# Side-chain edits in an antibody Fv directed at a RelE/ParE family toxin

The surface covered by the binder comprised a largely nonpolar helical face of the target and, beside it, a charged edge formed by the N-terminal strand and a short hairpin. The target was a type II toxin-antitoxin system RelE/ParE family toxin from the Parcubacteria group. Every structure and binding outcome described here was computed rather than measured.

Target sequence: MFEISFDSRALKDLQTIPRQSALLLSKVLAIMEGNPFAPELRVKKLEDPLVGYRVRKGDYRILFEVVGKKVFVYAIRHRKDAYR

Starting Fv: VH: EVQLQESGPSLVKPSQTLSLTCSVTGDPDEGFKFSWIRKFPGNKLEYMGYIDFDGDGGYHPSLKSRISITRDTSKNQYYLQLNSVTTEDTATYYCASLTSNVWGAGTTVTVSS VL: DIVLTQSPATLSVTPGDSVSLSCRASQSIFFLLHWYQQKSHESPRLLIKYVQVLESGIPSRFSGSGSGTDFTLSINSVETEDFGMYFCQQAVDEIRTFGGGTKLEIK

Modelled complex:
């Protein structure tokens, strides 16, 4: 069981996410609580200068780090955004 | 399988300290986040505070001045101390881990003269 | 401070009816909302995570919807074991907040 927490930047990102995308992301978060690296998530390790991992679902991606049994979501970005 | 069991007094006088123990059986993993939660007469729930597997914790702002949540990992026990109780602290007290989706059975504490 | 307001306070129904329970947040909690059930003399039981994701073992007659500040728990064809209290809970802050609850009772 993994504990998911959100950085203030990621909470700010959530404010602009369309309802339909939020519903898809809710399912991703529930899977991540069981295993953030579950095969169905198709997690990809981010390359420098980015840190951690990403999960893509629909038009959005969840950027996160894992320390022990804690998943720290630090950004939720639209696919077209290069950096934020 | 992780199980939680509350123990402590059922009656406490006003101005005293309420002390409760939560005994944990089974092997909680590193995602275990322990909490004290209480249900008042009238069915309102209040999240009192937590302590995580690493020993980091936090308290409800309204309780911060008089609450202490601690643990003894060698005994697999967690504790609540609530100082200076009043009749408004009458409630059923649960130990729980919301992250592990496990709750104790609850213990009813009455604060009365 | 995030306040969750549940309505109605009491909902009286006959088994077989379909019902909707409302939870309104004082500020956006996005989709970070969970639903709990508590029957008489039992501990709370998690029903739904993140608005819509059913916990393992929860019957499919339960469903959730909403986002932002307005959320709904729906029970399609209420069964006798469904009577009890229902609470929403915000999962934005580490110090959680529960709604005031809705009592689902037999008519």
């Amino acid at each position: 069981m993994f504990e998911i927490s959100f950085d203030s930047r990621a909470l700010k990102d959530l404010q602009t996410i369309p309802r339909q995308s939020a519903l898809l992301l809710s399912k991703v978060l529930a899977i991540m609580e069981g295993n953030p690296f579950a095969p169905e998530l198709r997690v990809k390790k981010l390359e420098d200068p980015l840190v951690g991992y990403r999960v893509r679902k629909g038009d959005y991606r969840i950027l996160f780090e894992v320390v022990g049994k804690k998943v720290f979501v630090y950004a939720i970005r639209h696919r077209k955004d290069a950096y934020r | 399988e992780v199980q939680l069991q509350e123990s402590g007094p059922s009656l406490v006088k006003p101005s005293q300290t309420l002390s409760l123990t939560c005994s944990v059986t089974g092997d909680p993993d590193e995602g275990f986040k322990f909490s004290w939660i209480r249900k008042f007469p009238g069915n309102k729930l209040e999240y009192m505070g937590y302590i995580d597997f690493d020993g980091d914790g936090g308290y409800h702002p309204s309780l911060k001045s008089r609450i202490s949540i601690t643990r003894d990992t060698s005994k697999n026990q967690y504790y609540l101390q609530l100082n200076s109780v009043t009749t408004e602290d009458t409630a059923t007290y649960y130990c729980a881990s919301l992250t592990s989706n496990v709750w104790g059975a609850g213990t009813t504490v009455t604060v009365s003269s | 401070d995030i306040v969750l307001t549940q309505s109605p306070a009491t909902l009286s129904v006959t088994p077989g009816d379909s019902v909707s329970l409302s939870c309104r947040a004082s500020q956006s909690i996005f989709f970070l909302l969970h639903w709990y059930q508590q029957k008489s003399h039992e501990s709370p039981r998690l029903l739904i995570k993140y608005v819509q994701v059913l916990e393992s073992g929860i019957p499919s007659r339960f469903s959730g919807s909403g986002s932002g500040t307005d959320f709904t728990l729906s029970i399609n064809s209420v069964e006798t074991e469904d009577f009890g209290m229902y609470f929403c809970q915000q999962a934005v802050d580490e110090i959680r907040t529960f709604g005031g609850g809705t009592k689902l009772e037999i008519k």

Residues were numbered sequentially along each chain, not by an antibody scheme. Binder residues are marked heavy or light; unmarked residues belong to the target. Each round was compared with its parent, the best design up to that point.

## The strand edge and the L11 helix

Round 1 changed D to E at heavy position 29, in CDR-H1. The aspartate had hydrogen-bonded to the M1 backbone and formed a salt bridge with K69. The variant was predicted to bind about as well as the parent and was not kept. Glutamate preserved both interactions, suggesting that either acid could reach these partners.

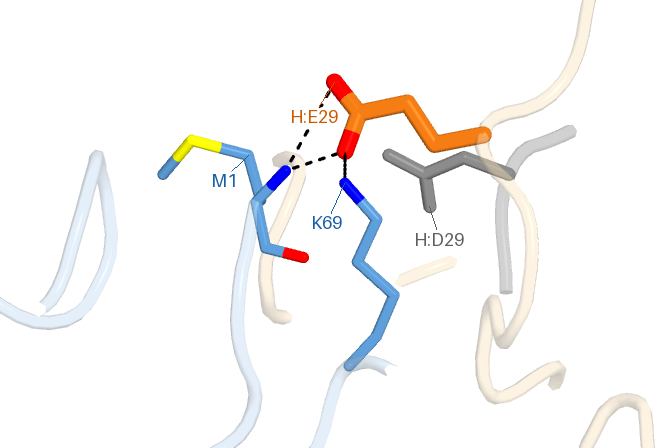
D to E at heavy position 29 with M1 and K69; close-ups show the old side chain in gray, the new in orange and target residues in blue. Only one of the repeated predictions is pictured each time, with dashes for its possible hydrogen bonds; only those that persist from model to model count as bonds in the text.

Round 2 changed T to D at heavy position 99, in CDR-H3, where threonine had rested against E3. Relative to the parent, the edit seemed to disfavor complex formation in the model and was dropped. The variant could not be placed reliably on the target. Repulsion between the new carboxylate and E3 was a plausible cause.

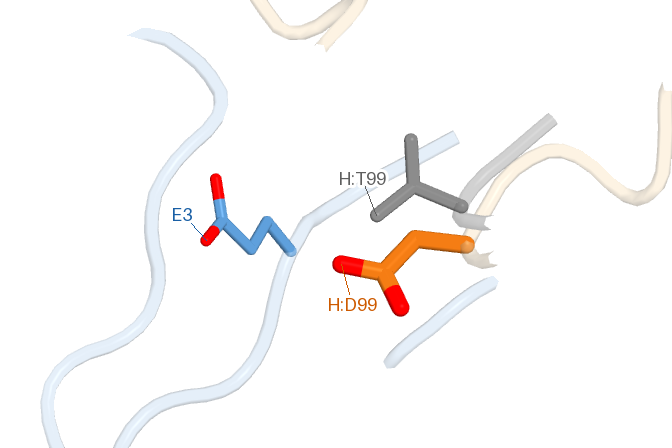
T to D at heavy position 99 beside E3, overlaid on the parent's pose.

Round 3 changed F to L at light position 30, in CDR-L1. The ring had lain across L11, L14 and Q15. The edit was predicted to hinder binding severely and was discarded. No dependable binding geometry emerged, and the contacts did not explain why another hydrophobic residue fared so poorly.

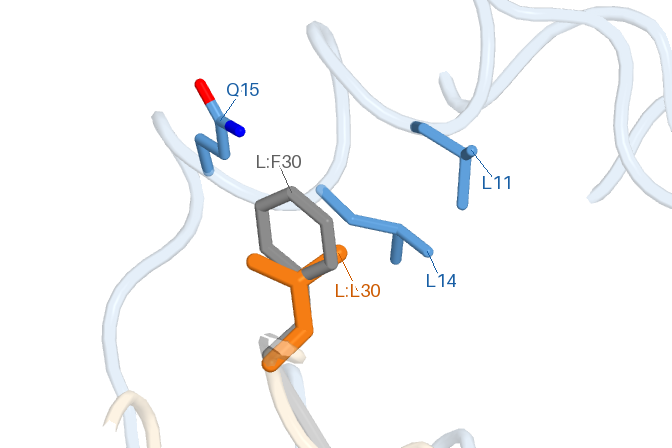
F to L at light position 30 with L11, L14 and Q15.

Round 4 combined D to Y at heavy position 29 with E to T at heavy position 30. The aspartate had engaged M1 and K69, and the glutamate had leaned on K69. The pair made for an essentially unchanged binder in the prediction and was not adopted. Neither new residue held a steady contact, while heavy F53 met G68 and K70, and heavy D52 came near the like-charged E3. The two CDR-H1 acids thus appeared dispensable, perhaps because other contacts compensated.

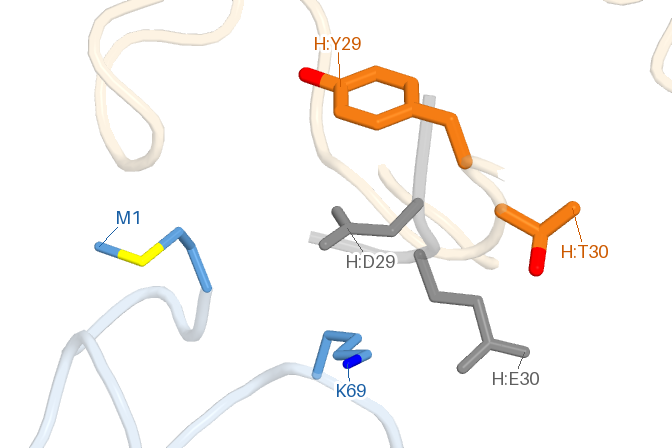
D to Y at heavy position 29 and E to T at heavy position 30, with M1 and K69.

Round 5 paired L to H at light position 32 with V to D at light position 92, in CDR-L3. These residues had contacted F6 and L11, respectively. The variant was expected to bind far less avidly than the parent and was rejected. Its position on the target was uncertain. Both edits brought polar groups to hydrophobic partners, probably at a cost in desolvation, but their effects could not be separated.

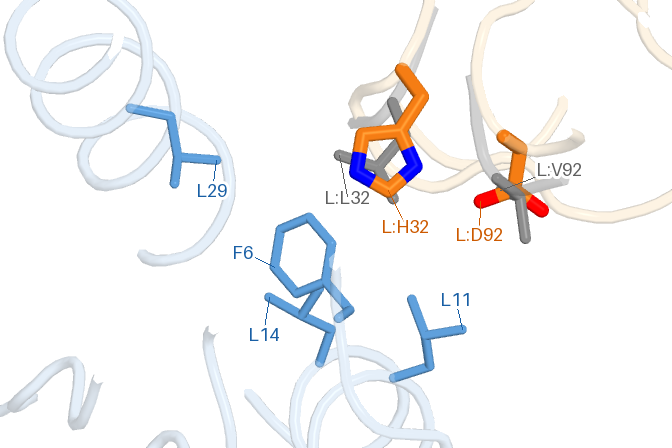
L to H at light position 32 and V to D at light position 92, with F6, L11, L14 and L29.

## The N-terminus and the flanking helices

Round 6 changed S to R at heavy position 100, in CDR-H3, where serine had only grazed M1. The edit was predicted to favor complex formation, and the variant became the parent. Arginine lay against M1, as heavy T99 now did, and heavy F53 reached K70. Meanwhile, heavy D29 lost its hydrogen bond, heavy E30 left K69 and heavy T99 left E3. The long side chain probably covered the N-terminus better, and its charge may have suited nearby E3.

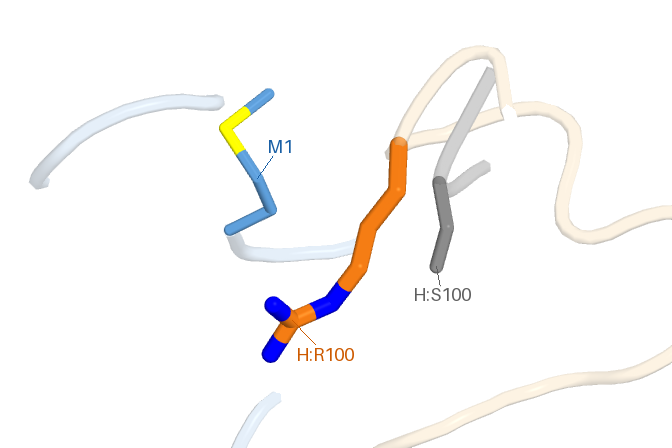
S to R at heavy position 100 with M1.

Round 7 combined G to T at heavy position 57, in CDR-H2, with F to G at light position 30. The former had no lasting contact; the latter had covered L11, L14 and Q15. Together the edits were computed to be roughly binding-neutral and were not kept. Heavy T57 stayed clear of the target and light G30 merely brushed L14, but light L32 gained L14, light K49 gained A30 and heavy T99 regained E3. The ring was apparently not essential, so its loss alone was unlikely to explain round 3.

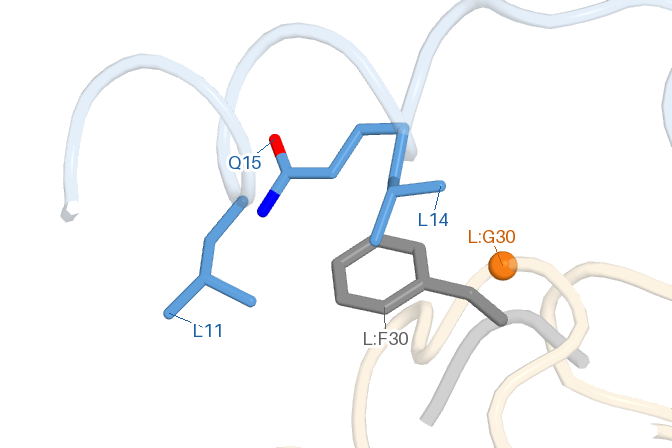
F to G at light position 30 with L11, L14 and Q15.

Round 8 paired R to F at heavy position 100 with R to E at light position 96. The heavy arginine had rested on M1, and the light one had been marginally in touch with E3. The pair made for a much worse predicted binder and was abandoned. No trustworthy complex was obtained. Removing two positive charges and adding a negative one near E3 was a likely cause, though neither edit was tested alone.

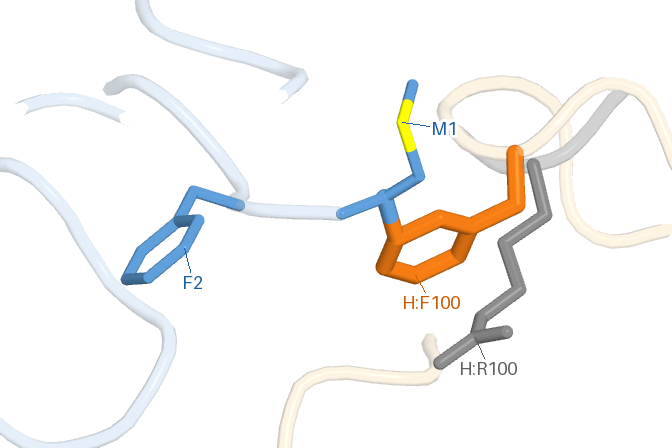
R to F at heavy position 100 with M1 and F2.

Round 9 combined K to L at heavy position 33 with Y to L at light position 50, in CDR-L2. The lysine had formed a salt bridge with E3; the tyrosine had spanned S26, L29, A30 and E33 and hydrogen-bonded to E33. The variant was predicted to bind much less avidly than the parent and was set aside. The model found no convincing placement. Leucine could supply neither polar interaction, so either loss, or both, may have been responsible.

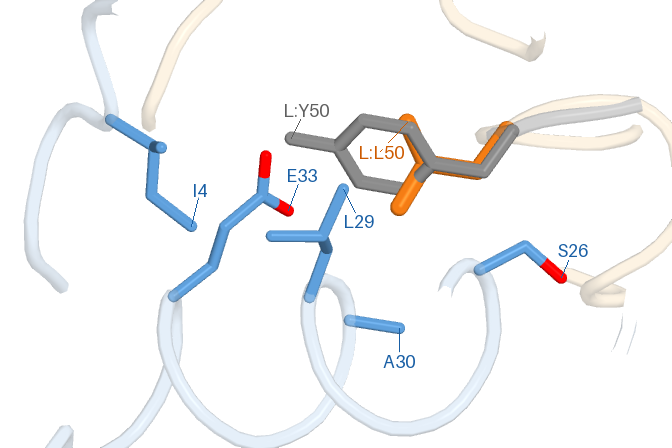
Y to L at light position 50, overlaid on the parent's pose, with I4, S26, L29, A30 and E33.

## The helical surface around L23

Round 10 paired Q to V at light position 52, in CDR-L2, with A to S at light position 91. The glutamine had touched L23 and hydrogen-bonded to its backbone and to S26; the alanine had no steady contact. The pair seemed to favor the modelled complex and was carried forward. Valine kept the L23 contact without the hydrogen bonds, light Y50 gained a backbone hydrogen bond to S26, and light V53 settled against S26. A nonpolar neighbor may have suited L23, although an indirect effect of light S91, which remained off the target, could not be excluded.

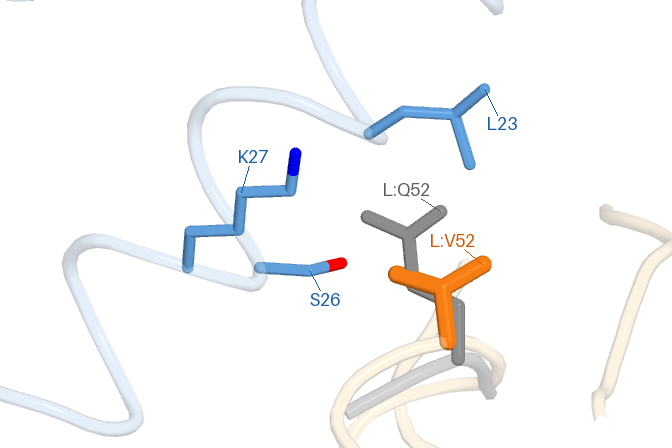
Q to V at light position 52 with L23, S26 and K27.

Round 11 combined F to G at light position 30 with V to Y at light position 52. The phenylalanine had contacted L11, L14 and Q15, and the valine L23. The edits were predicted to help binding, and both entered the parent. Tyrosine covered A22 as well as L23. Glycine again only skimmed L14, while light S28 reached Q15 and light L32 reached L14. The neutral round 7 hinted that the tyrosine's broader coverage mattered more, but neither edit was isolated.

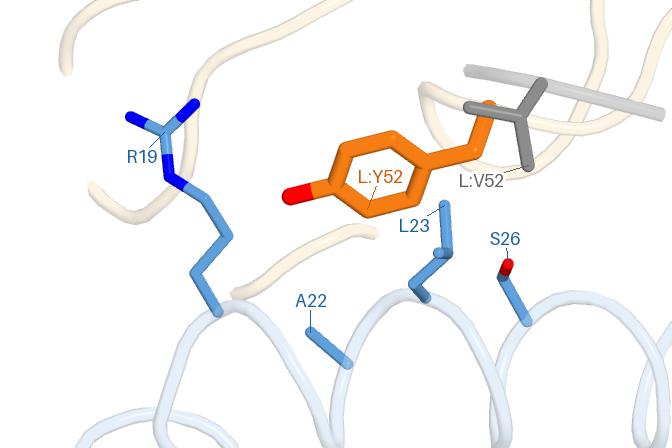
V to Y at light position 52 with R19, A22, L23 and S26.

Round 12 changed Y to D at light position 52, where the ring had covered A22 and L23. This made for a far worse binder in the prediction, and tyrosine was retained. Aspartate touched L23 but no longer A22. Since the small valine and polar glutamine had both been accommodated, a charge against this nonpolar patch probably added to the cost of the lost coverage.

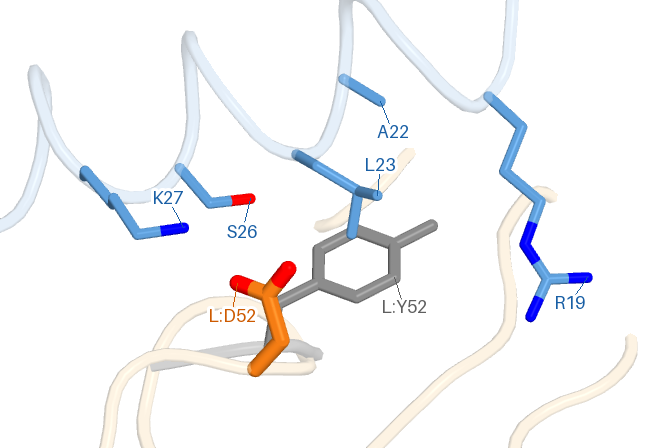
Y to D at light position 52 with R19, A22, L23, S26 and K27.

## The rim of the site

Round 13 paired D to Y at heavy position 29 with T to H at heavy position 99. The aspartate by then only brushed M1 and K69; the threonine touched M1 and E3 and hydrogen-bonded to E3. The variant was expected to bind less avidly than the parent and was dropped. Tyrosine made no stable contact, histidine touched M1, F2 and E3 without the hydrogen bond, and heavy D52 again approached E3. Because heavy Y29 had been tolerated in round 4, histidine was the likelier, though unproven, cause.

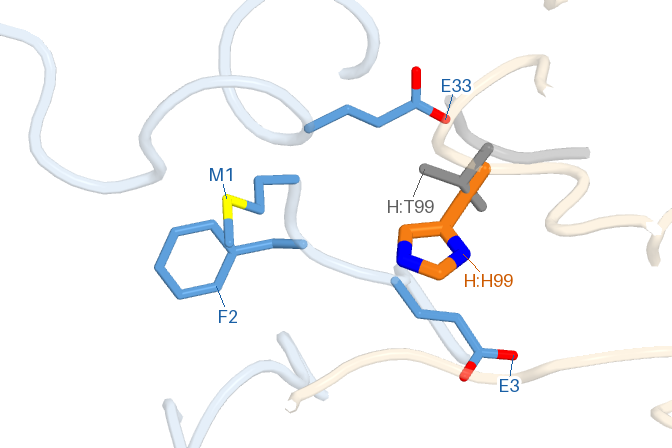
T to H at heavy position 99 with M1, F2, E3 and E33.

Round 14 combined G to A at heavy position 31, in CDR-H1, with Y to F at light position 52. The glycine had scarcely reached K69, and the tyrosine had covered A22 and L23. The pair seemed to leave predicted complex formation unaffected, and the parent stood. Both positions kept their contacts, suggesting that the ring at light position 52 mattered more than its hydroxyl.

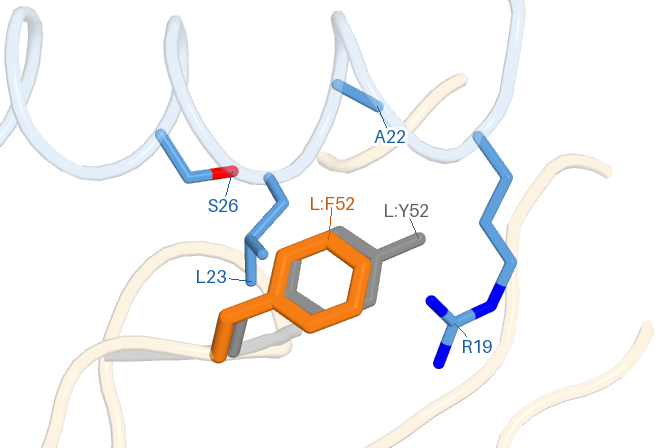
Y to F at light position 52 with R19, A22, L23 and S26.

Round 15 changed G to Y at heavy position 31, which had made only a glancing contact with K69. The edit was computed to hinder binding and was not kept. Tyrosine lay against K69, so the contacts did not account for the decline. The loop may have had room for alanine but not for a ring.

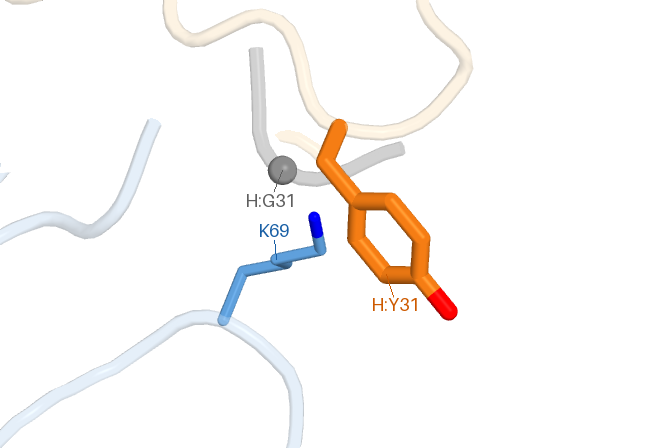
G to Y at heavy position 31 with K69.

Round 16 changed V to F at light position 92, where valine had touched L11. The edit made for a better predicted binder and was adopted. Phenylalanine reached both L11 and Q15, plausibly covering surface vacated by light F30. Light S28 gained a backbone hydrogen bond to Q15, heavy R100 hydrogen-bonded to the M1 backbone and heavy D29 closed on K69, while heavy T99 left M1.

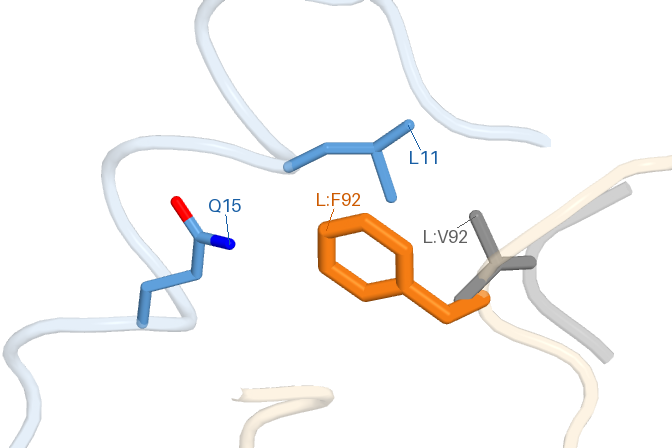
V to F at light position 92 with L11 and Q15.

## The interface as a whole

The round 16 variant was the best overall, with a confidently modelled interface and far better predicted binding than the starting Fv. It carried R at heavy position 100 and G, Y, S and F at light positions 30, 52, 91 and 92, respectively.

Final Fv: VH: EVQLQESGPSLVKPSQTLSLTCSVTGDPDEGFKFSWIRKFPGNKLEYMGYIDFDGDGGYHPSLKSRISITRDTSKNQYYLQLNSVTTEDTATYYCASLTRNVWGAGTTVTVSS VL: DIVLTQSPATLSVTPGDSVSLSCRASQSIGFLLHWYQQKSHESPRLLIKYVYVLESGIPSRFSGSGSGTDFTLSINSVETEDFGMYFCQQSFDEIRTFGGGTKLEIK

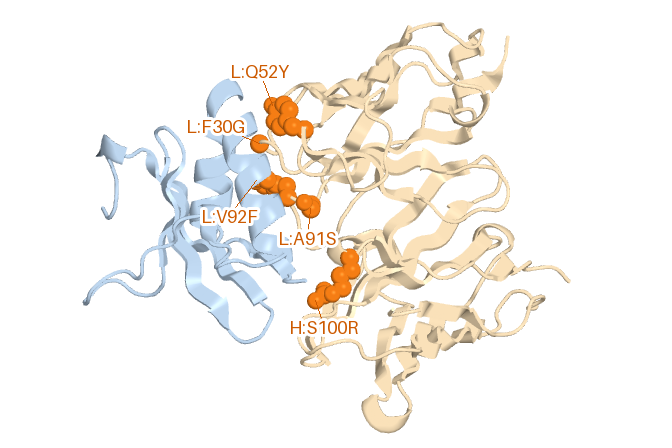
The final complex, with the target in pale blue, the binder in pale orange and side chains differing from the start as orange spheres.

On the helical face, the predictions favored hydrophobic and aromatic side chains: a ring at light position 52 over A22 and L23, and phenylalanine at light position 92 over L11 and Q15. Light F31, L32, Y50 and V53 covered the surface between them, although none was varied alone. Light position 30 accepted glycine but not leucine.

At the charged edge, the predictions favored complementary partners. E3 was met by heavy R100, which formed a salt bridge and also held M1, by the small hydrogen-bonding heavy T99, and by heavy K33. Light K49 and Y50 engaged E33, and heavy D52 and D54 paired with K70, whereas the acids facing K69 appeared optional. The models argued against acids near E3, charged or strongly polar replacements on the hydrophobic patches, a bulky residue at heavy position 31, and replacing both heavy K33 and light Y50 with leucine.